# Swaps in a minibinder against a ribosomal subunit interface protein

The target is a ribosomal subunit interface protein from unclassified Betaproteobacteria.

Target sequence: MDLPLQITWRGIARSEGLEAAIREKAAKLQQLYERIVRCKVVVELAGRHKNQGNPYVVRVELKLPGSDITASGEHSEDVRVALRDAFEAARRRLQDFARGQRDAA

Starting binder sequence: SDERRELRRELLADIRAAERLIVSLLASATPETIDAIDDIAADLKEAILQKYKDISSDEFKLVLRAFNGGFDLIKEVREYFENNQ

Structure prediction before any mutation:
């Protein structure tokens, strides 16, 4: 699998386990649409303010030929939940995009 | 056909030009510019895939191989900056 993947960590240290999970999820997206140009993922520990109850958010950006998809999950106390939700949102949008490409062909 | 061969020649020339540009940008890269270089590489790959919509499987693999090499080099340069800050 050769999908270019850039991961940015904001307010949280990089984690080998999270990196592996992200790479695996990105590979599954590539299986749905081989023409993904590049995947960017931002993993953020939000809550520089005292009152943040759910500090983790994950954003997924997929650059596609002629389009961009950006998806995120809800803030969560569990970064793995935020990751799962962001990639599920990205997957749904990617499936809609891929369907539109087939119909236009 | 002659038209198909001409398009393939143009594709290869565009790939080579993109590779040279990425290398040239990396020669002057800084910690402040490295992410912009990554974005430029992604834009070049997108532009090629948009310009050449009906490429063969072999041609598509050439595009992937060329740009993965560029992205890997960008990653190595980024890691160098992180380790030498």
């Amino acid at each position: 699998m050769d999908l270019p993947l850039q991961i940015t960590w904001r307010g949280i240290a990089r984690s080998e386990g999270l990196e592996a999970a992200i790479r695996e999820k990105a590979a599954k997206l590539q299986q749905l649409y081989e023409r993904i140009v590049r995947c960017k993922v931002v993993v953020e520990l939000a809550g520089r303010h005292k009152n943040q109850g759910n500090p983790y958010v994950v954003r997924v950006e997929l650059k596609l030929p002629g389009s961009d998809i950006t998806a995120s999950g809800e803030h969560s106390e569990d970064v793995r939940v935020a990751l799962r939700d962001a990639f599920e949102a990205a997957r749904r949008r990617l499936q809609d995009f891929a369907r539109g490409q087939r119909d236009a062909a | 056909s002659d038209e198909r061969r001409e398009l393939r020649r143009e594709l290869l020339a565009d790939i080579r030009a993109a590779e040279r540009l990425i290398v040239s940008l990396l020669a002057s890269a800084t910690p402040e510019t490295i992410d912009a270089i990554d974005d430029i590489a992604a834009d070049l790959k997108e532009a090629i895939l948009q310009k050449y919509k009906d490429i063969s499987s072999d041609e598509f693999k050439l595009v992937l191989r060329a740009f993965n090499g560029g992205f890997d080099l960008i990653k190595e340069v980024r890691e160098y900056f992180e380790n030498n800050q």

Every structure and outcome here comes from computational prediction, with nothing measured at the bench.

## E46->N + L49->A

The mutant E46->N + L49->A comes out far behind the starting design in the prediction. Both positions lie on the binder's helix 2. E46 forms a salt bridge with target K63, rests against target P65 and hydrogen-bonds to the backbone of target G66. The neutral N46 loses the salt bridge, lies against target V37 and K63, and bonds to the backbone of target L64 instead. A49 still touches target P65 but lacks the backbone hydrogen bond that L49 makes to target R35. Either swap could be responsible, and the starting design remains the incumbent, the best so far.

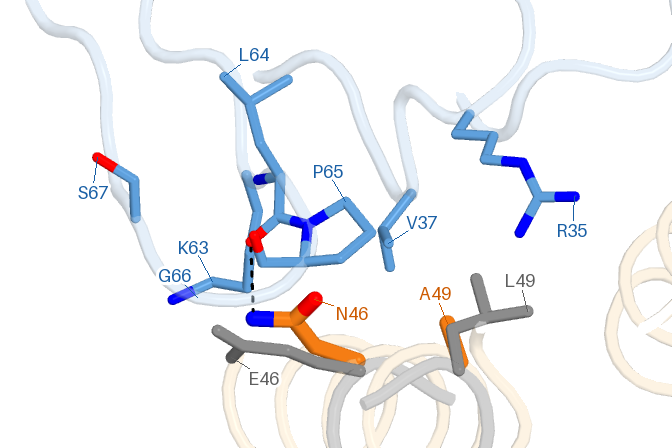
E46->N + L49->A is shown near target R35, V37, K63 and P65, with old side chains in gray, new ones in orange and target residues in blue. Only one of the repeated predictions is pictured each time, with dashes for its possible hydrogen bonds; only those that persist from model to model count as bonds in the text.

## L49->A

On its own, L49->A underperforms the incumbent in silico. The contacts with target P65 and R35 disappear, and the binder settles into a different pose. Leucine offers a sizeable nonpolar surface to a proline ring, and alanine's methyl group may be too small to hold this part of helix 2 reliably in place.

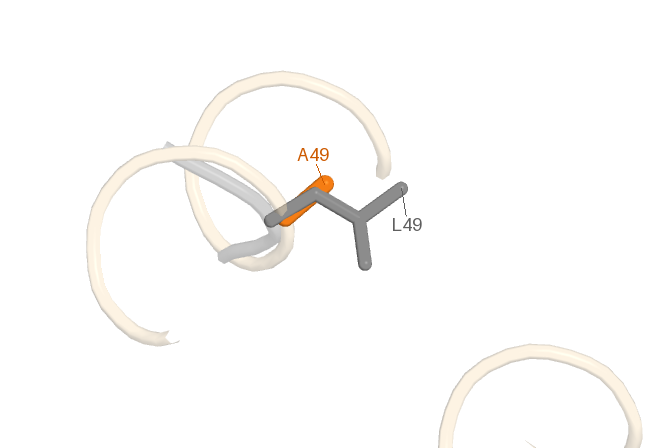
L49->A is shown with the old binder laid onto the new pose, with no target residue near enough to draw.

## A42->G

A42->G is predicted to diminish binding sharply. In the incumbent, A42 on helix 2 nestles against target R38 and K63, whose long side chains offer nonpolar stems beneath their charged tips. With glycine, the binder cannot be placed on the target with any confidence. Glycine removes the methyl group and also tends to destabilize helices, so lost packing and a looser helix are both plausible causes.

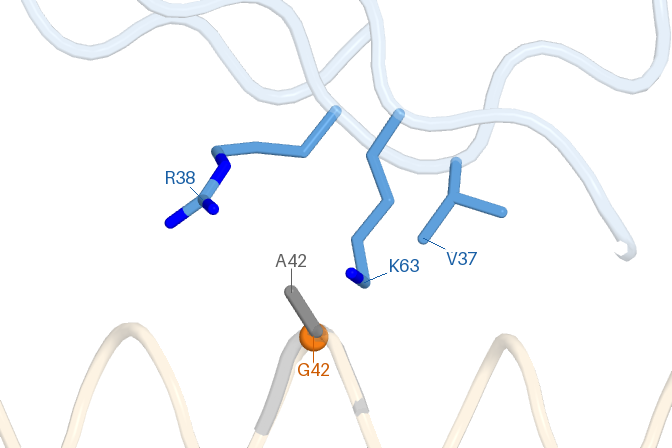
A42->G is laid onto the earlier design's pose, beside target V37, R38 and K63.

## D43->E

D43->E outperforms the starting design in silico and becomes the incumbent. D43, on helix 2, forms a salt bridge with target K63, whereas E43, with the same charge on a longer side chain, only grazes that lysine. The contacts do not explain the gain. Glutamate generally suits a helix better than aspartate does, which may contribute.

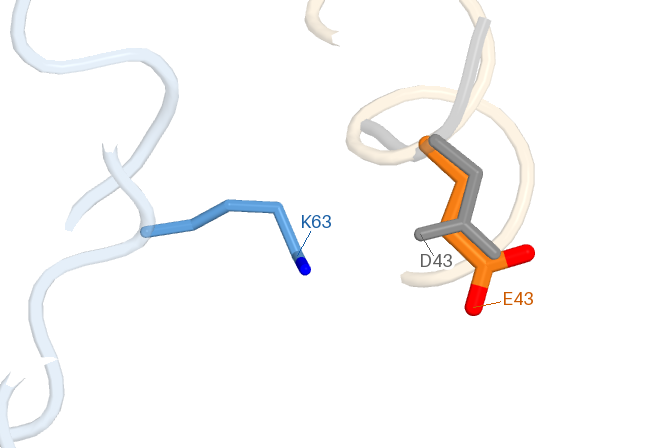
D43->E is shown next to target K63.

## A42->Q

Added to the design carrying E43, A42->Q is predicted to be severely damaging. Alanine fits against target R38 and K63, but the glutamine mutant has no reliable placement from which to read contacts. Since both a smaller and a larger residue fare badly, a reasonable inference is that helix 2 approaches the target closely here, with room for a methyl group and little more.

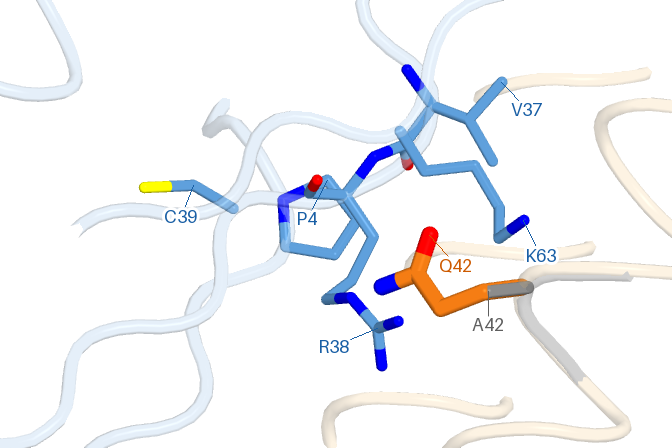
A42->Q is overlaid on the earlier design's pose, among target P4, V37, R38, C39 and K63.

## E46->N

The single swap E46->N falls far behind the incumbent in the prediction. N46 still touches target K63 and bonds to the backbone of target G66, but it gives up the salt bridge and the packing against target P65. Binder E43 now pairs with target K63, evidently without making up the difference. Asparagine is therefore costly even with L49 intact, perhaps because its short amide side chain fits this target loop poorly.

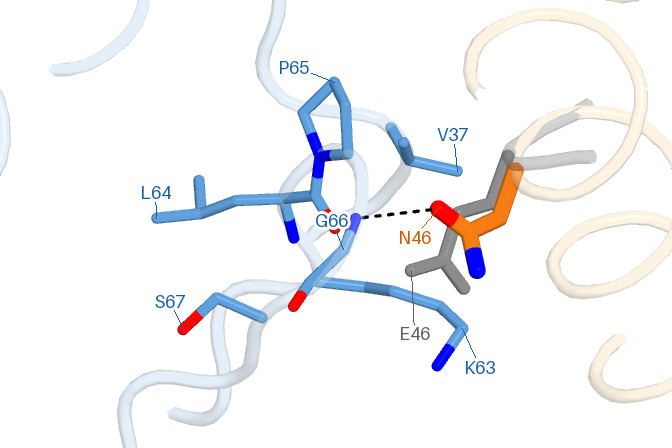
E46->N is shown with target V37 and the stretch from K63 to S67.

## Q50->M + N68->K

Together, Q50->M + N68->K underperform heavily in silico. In the incumbent, Q50 on helix 2 leans on target P65, and N68 on helix 3 hydrogen-bonds to the backbone of target D2. The mutant yields no trustworthy arrangement of the two chains. A long, charged lysine may be unable to reproduce asparagine's backbone bond, but its effect cannot be separated from that of the methionine.

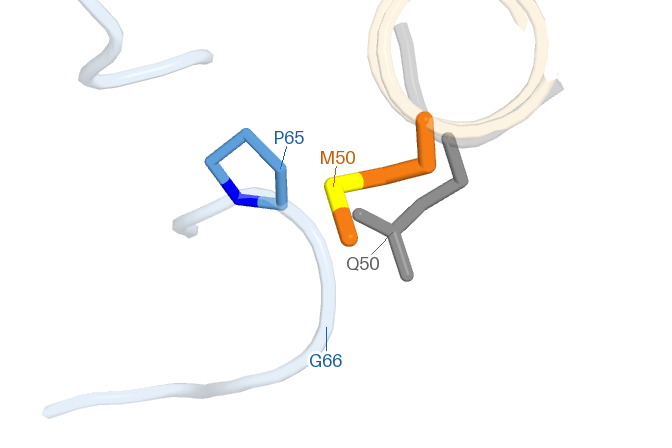
Q50->M is laid onto the earlier design's pose, near target P65 and G66.

## N68->V + F71->V

A large loss of binding is predicted for N68->V + F71->V. On helix 3, N68 bonds to the backbone of target D2, while the ring of F71 lies against target P4 and R38. Neither valine keeps a lasting contact, and the binder adopts another pose. Valine has neither a hydrogen-bonding side chain nor the reach of phenylalanine, so either swap could loosen this helix's hold.

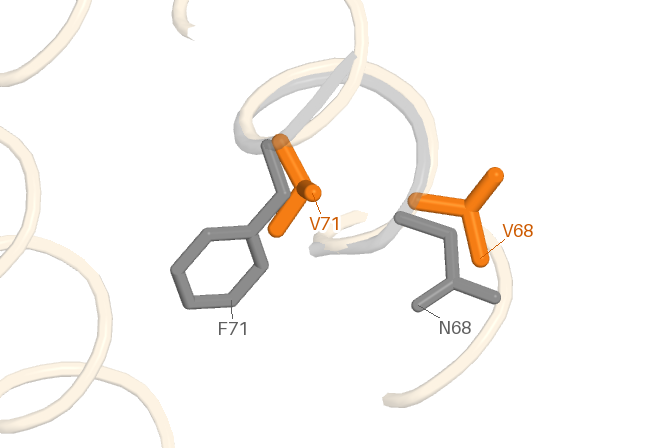
N68->V + F71->V is shown with the old binder laid onto the new pose, with no target residue within drawing range.

## Q50->V

Q50->V comes out ahead in the prediction and joins E43 in the incumbent. Like glutamine, valine rests on target P65, and a compact nonpolar side chain may be the better partner for that ring. Elsewhere, binder E46 gains contact with target V37 and binder R65 with target M1, so the benefit could also come from a small adjustment across the interface.

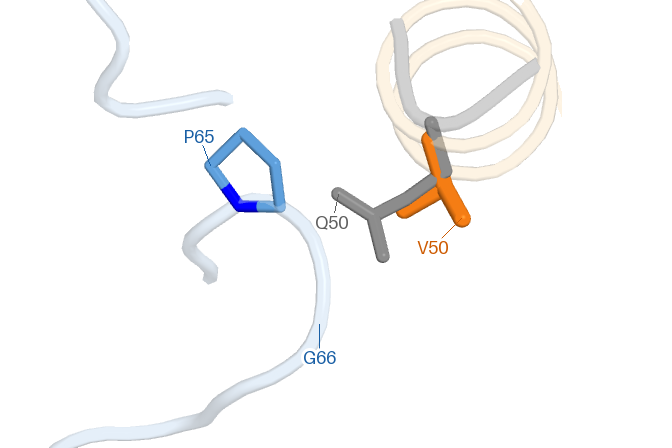
Q50->V is shown beside target P65 and G66.

## A42->Q in the V50 design

With V50 present, A42->Q again underperforms by a wide margin in silico. Alanine's packing against target R38 and K63 gives way to a complex too uncertain to interpret. The change farther along helix 2 apparently makes no extra room at position 42.

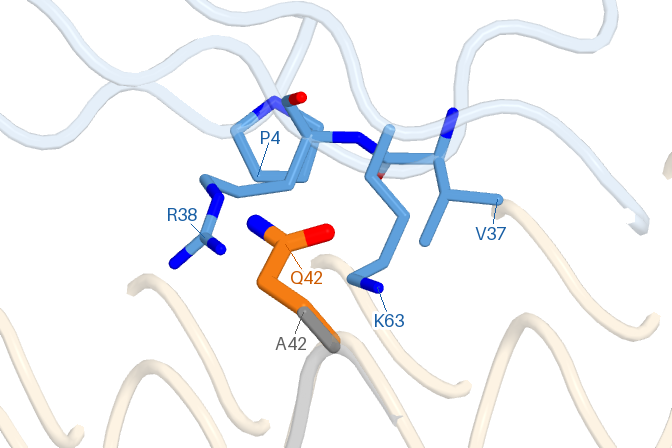
A42->Q is superimposed on the earlier design's pose, with target P4, V37, R38 and K63.

## A42->Q + S57->A

The pair A42->Q + S57->A is predicted to be highly damaging. Binder S57, on helix 3, has no persistent contact with the target, while A42 sits against target R38 and K63. Once more, no dependable pose emerges. The glutamine alone is enough to produce this result, so all that can be said of S57->A is that it provides no rescue.

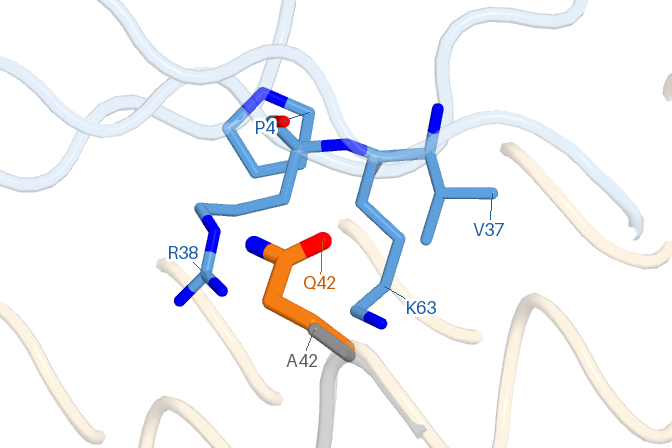
A42->Q is laid onto the earlier design's pose, near target P4, V37, R38 and K63.

## E46->N + S57->A

In the prediction, E46->N + S57->A ends up far behind the incumbent. N46 keeps the contact with target V37 and the bond to the backbone of target G66, but loses hold of target K63 and P65. Binder E43 again takes up the salt bridge to target K63, and binder R65 no longer packs against target M1. Position 57 has no stable contact before or after. The result resembles that of E46->N alone, making asparagine the likelier cause.

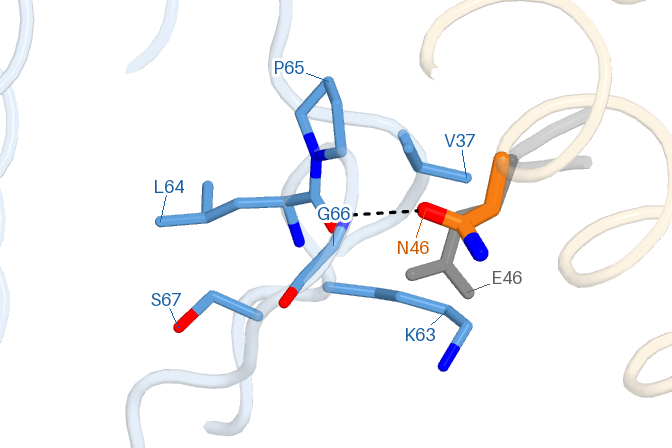
E46->N is shown among target V37, K63, L64, P65 and G66.

## L49->A in the V50 design

In this incumbent, L49->A is predicted to diminish binding greatly. L49 lies against target P65, whereas A49 finds no consistent partner and the binder changes pose. The neighboring V50 touches the same proline in the incumbent, yet it seems unable to stand in for the leucine.

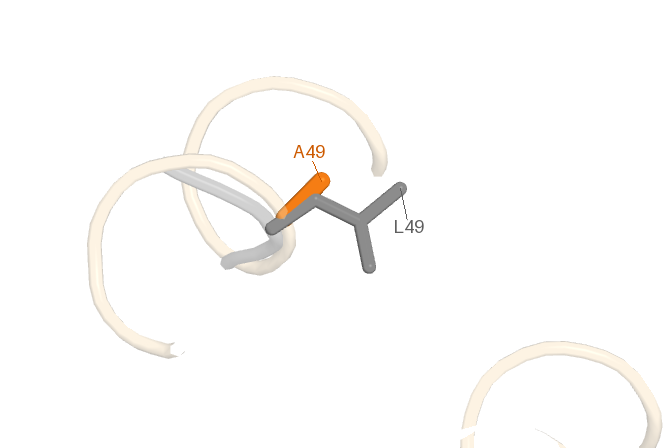
L49->A is shown with the old binder overlaid on the new pose, with no target residue close enough to include.

## E46->S + R78->K

E46->S + R78->K is predicted to boost binding, and both swaps enter the incumbent alongside E43 and V50. S46 gives up glutamate's packing and salt bridge, but its small hydroxyl side chain suits a close approach, and it hydrogen-bonds to the backbone of target L64 and G66. Binder E43 pairs with target K63, though it also comes near the like charge of target D68. On helix 3, R78 only brushes target Q6, whereas K78 hydrogen-bonds to target T8.

Neither swap is tested alone, so the credit cannot be assigned. Still, a design can evidently do well without a charge at position 46. Asparagine's trouble may lie in its shape, or K78 may be offsetting a cost of serine.

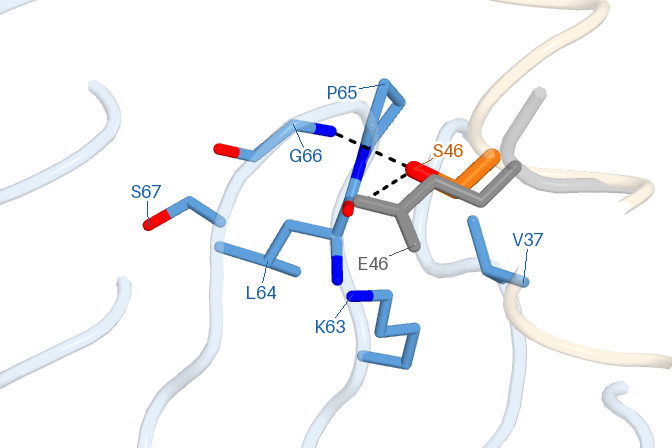
E46->S is shown with target V37 and the stretch from K63 to S67.

## K45->L

K45->L underperforms the new incumbent badly in silico. K45, on helix 2, both lies against target V37 and hydrogen-bonds to its backbone. Leucine preserves the packing, but its side chain cannot donate a hydrogen bond, which suggests that the lysine's polar tip matters. Binder A42 also loses contact with target K63, and binder E82 loses its salt bridge to target R14. New contacts from binder S57 to target E34 and from binder L64 to target P4 do not compensate.

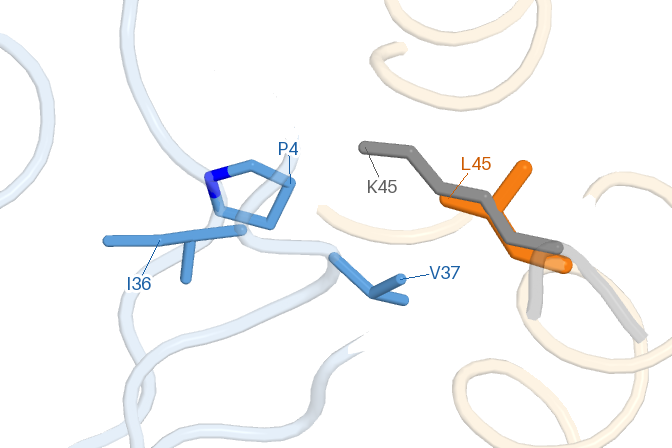
K45->L is shown near target P4, I36 and V37.

## E43->D + L49->A

The prediction puts E43->D + L49->A far behind the incumbent. Locally, little seems lost: D43 keeps the salt bridge to target K63 and avoids target D68, and A49 still touches target P65. On helix 3, binder F60 and L64 lose their packing against target E34 and M1, respectively, while binder K61 and R65 gain salt bridges to target E34 and D2. These contacts do not clearly account for so large a drop, but it agrees with the earlier single swaps, which favor glutamate at 43 and leucine at 49.

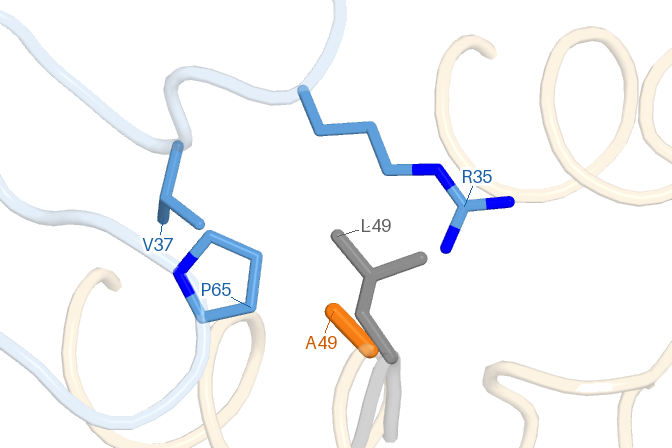
L49->A is shown beside target R35, V37 and P65.

## R65->K + F71->Y

The chemically conservative swaps R65->K + F71->Y are predicted to be very damaging. On helix 3, R65 makes only glancing contact with target M1, and K65 makes none that lasts. Y71 keeps phenylalanine's contact with target P4 but loses the one with target R38. The added hydroxyl may be hard to accommodate there, although the two swaps are not tested separately.

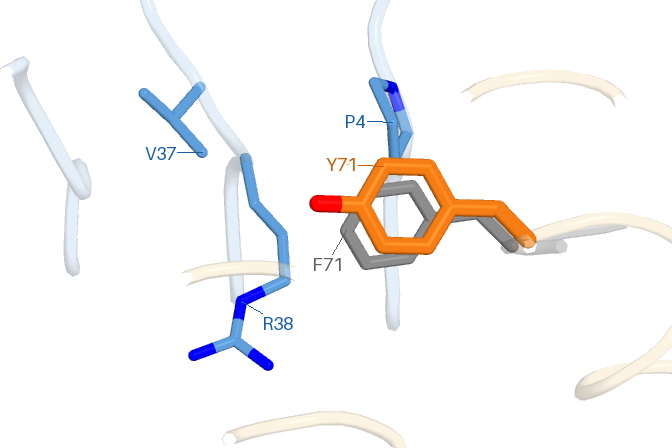
F71->Y is shown with target P4, V37 and R38.

## A42->Q in the S46 and K78 design

Here too, A42->Q comes out far behind in the prediction. The incumbent's alanine still tucks against target R38 and K63, and the mutant has no credible docked position. The same result in each background points to a local shortage of space that the other swaps do not relieve.

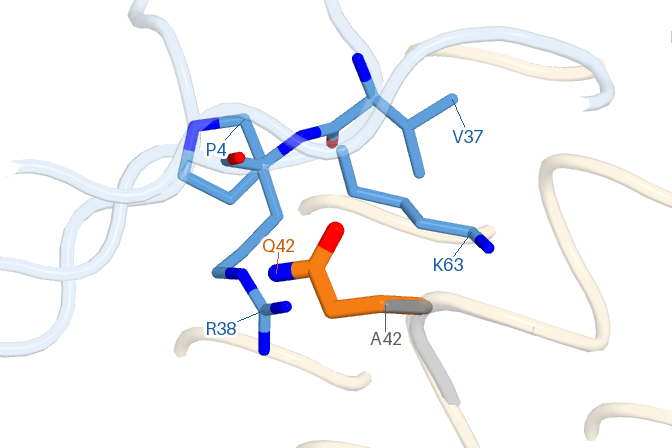
A42->Q is overlaid on the earlier design's pose, beside target P4, V37, R38 and K63.

## The final design

The best design overall carries D43->E + E46->S + Q50->V + R78->K. It far outperforms the starting design in silico, and its interface is predicted with confidence.

Final binder sequence: SDERRELRRELLADIRAAERLIVSLLASATPETIDAIDDIAAELKSAILVKYKDISSDEFKLVLRAFNGGFDLIKEVKEYFENNQ

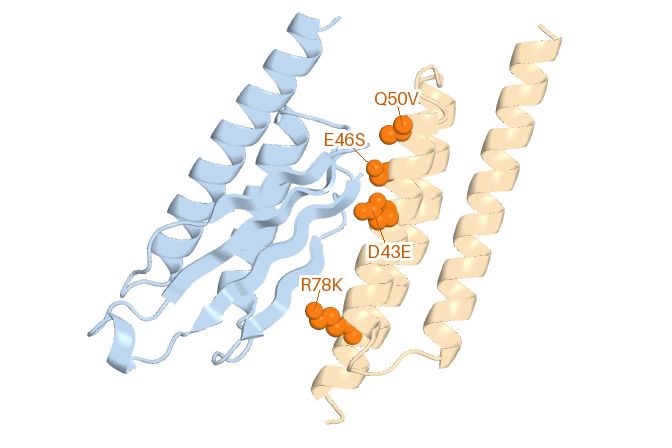
The whole final complex is shown with the target in pale blue, the binder in pale orange and the side chains that differ from the start as orange spheres.

## What this target wants from a binder

The predictions favor a helix 2 that meets the target's basic strand residues with acids. Binder D38 and D39, never varied, pair with target R38, and D39 also with target K40. Near target K63, glutamate is preferred to aspartate at binder position 43. Amid these charges, position 42 calls for alanine, and position 45 for a side chain such as lysine that can bond to the backbone of target V37. At the target's P65 loop, the favored arrangement is nonpolar L49 and V50 against the ring, with S46 bonding to the nearby backbone, though serine is supported only in combination with K78.

On helix 3, the favored design keeps F71 against target P4 and R38, N68 bonded to the backbone of target D2, and K78 bonded to target T8. The evidence for each comes from paired swaps.

The clearest things to avoid are glycine or glutamine at binder position 42, leucine at 45, asparagine at 46 and alanine at 49. Replacing N68 or F71 also looks risky, since every mutant that does so is predicted to bind far less well.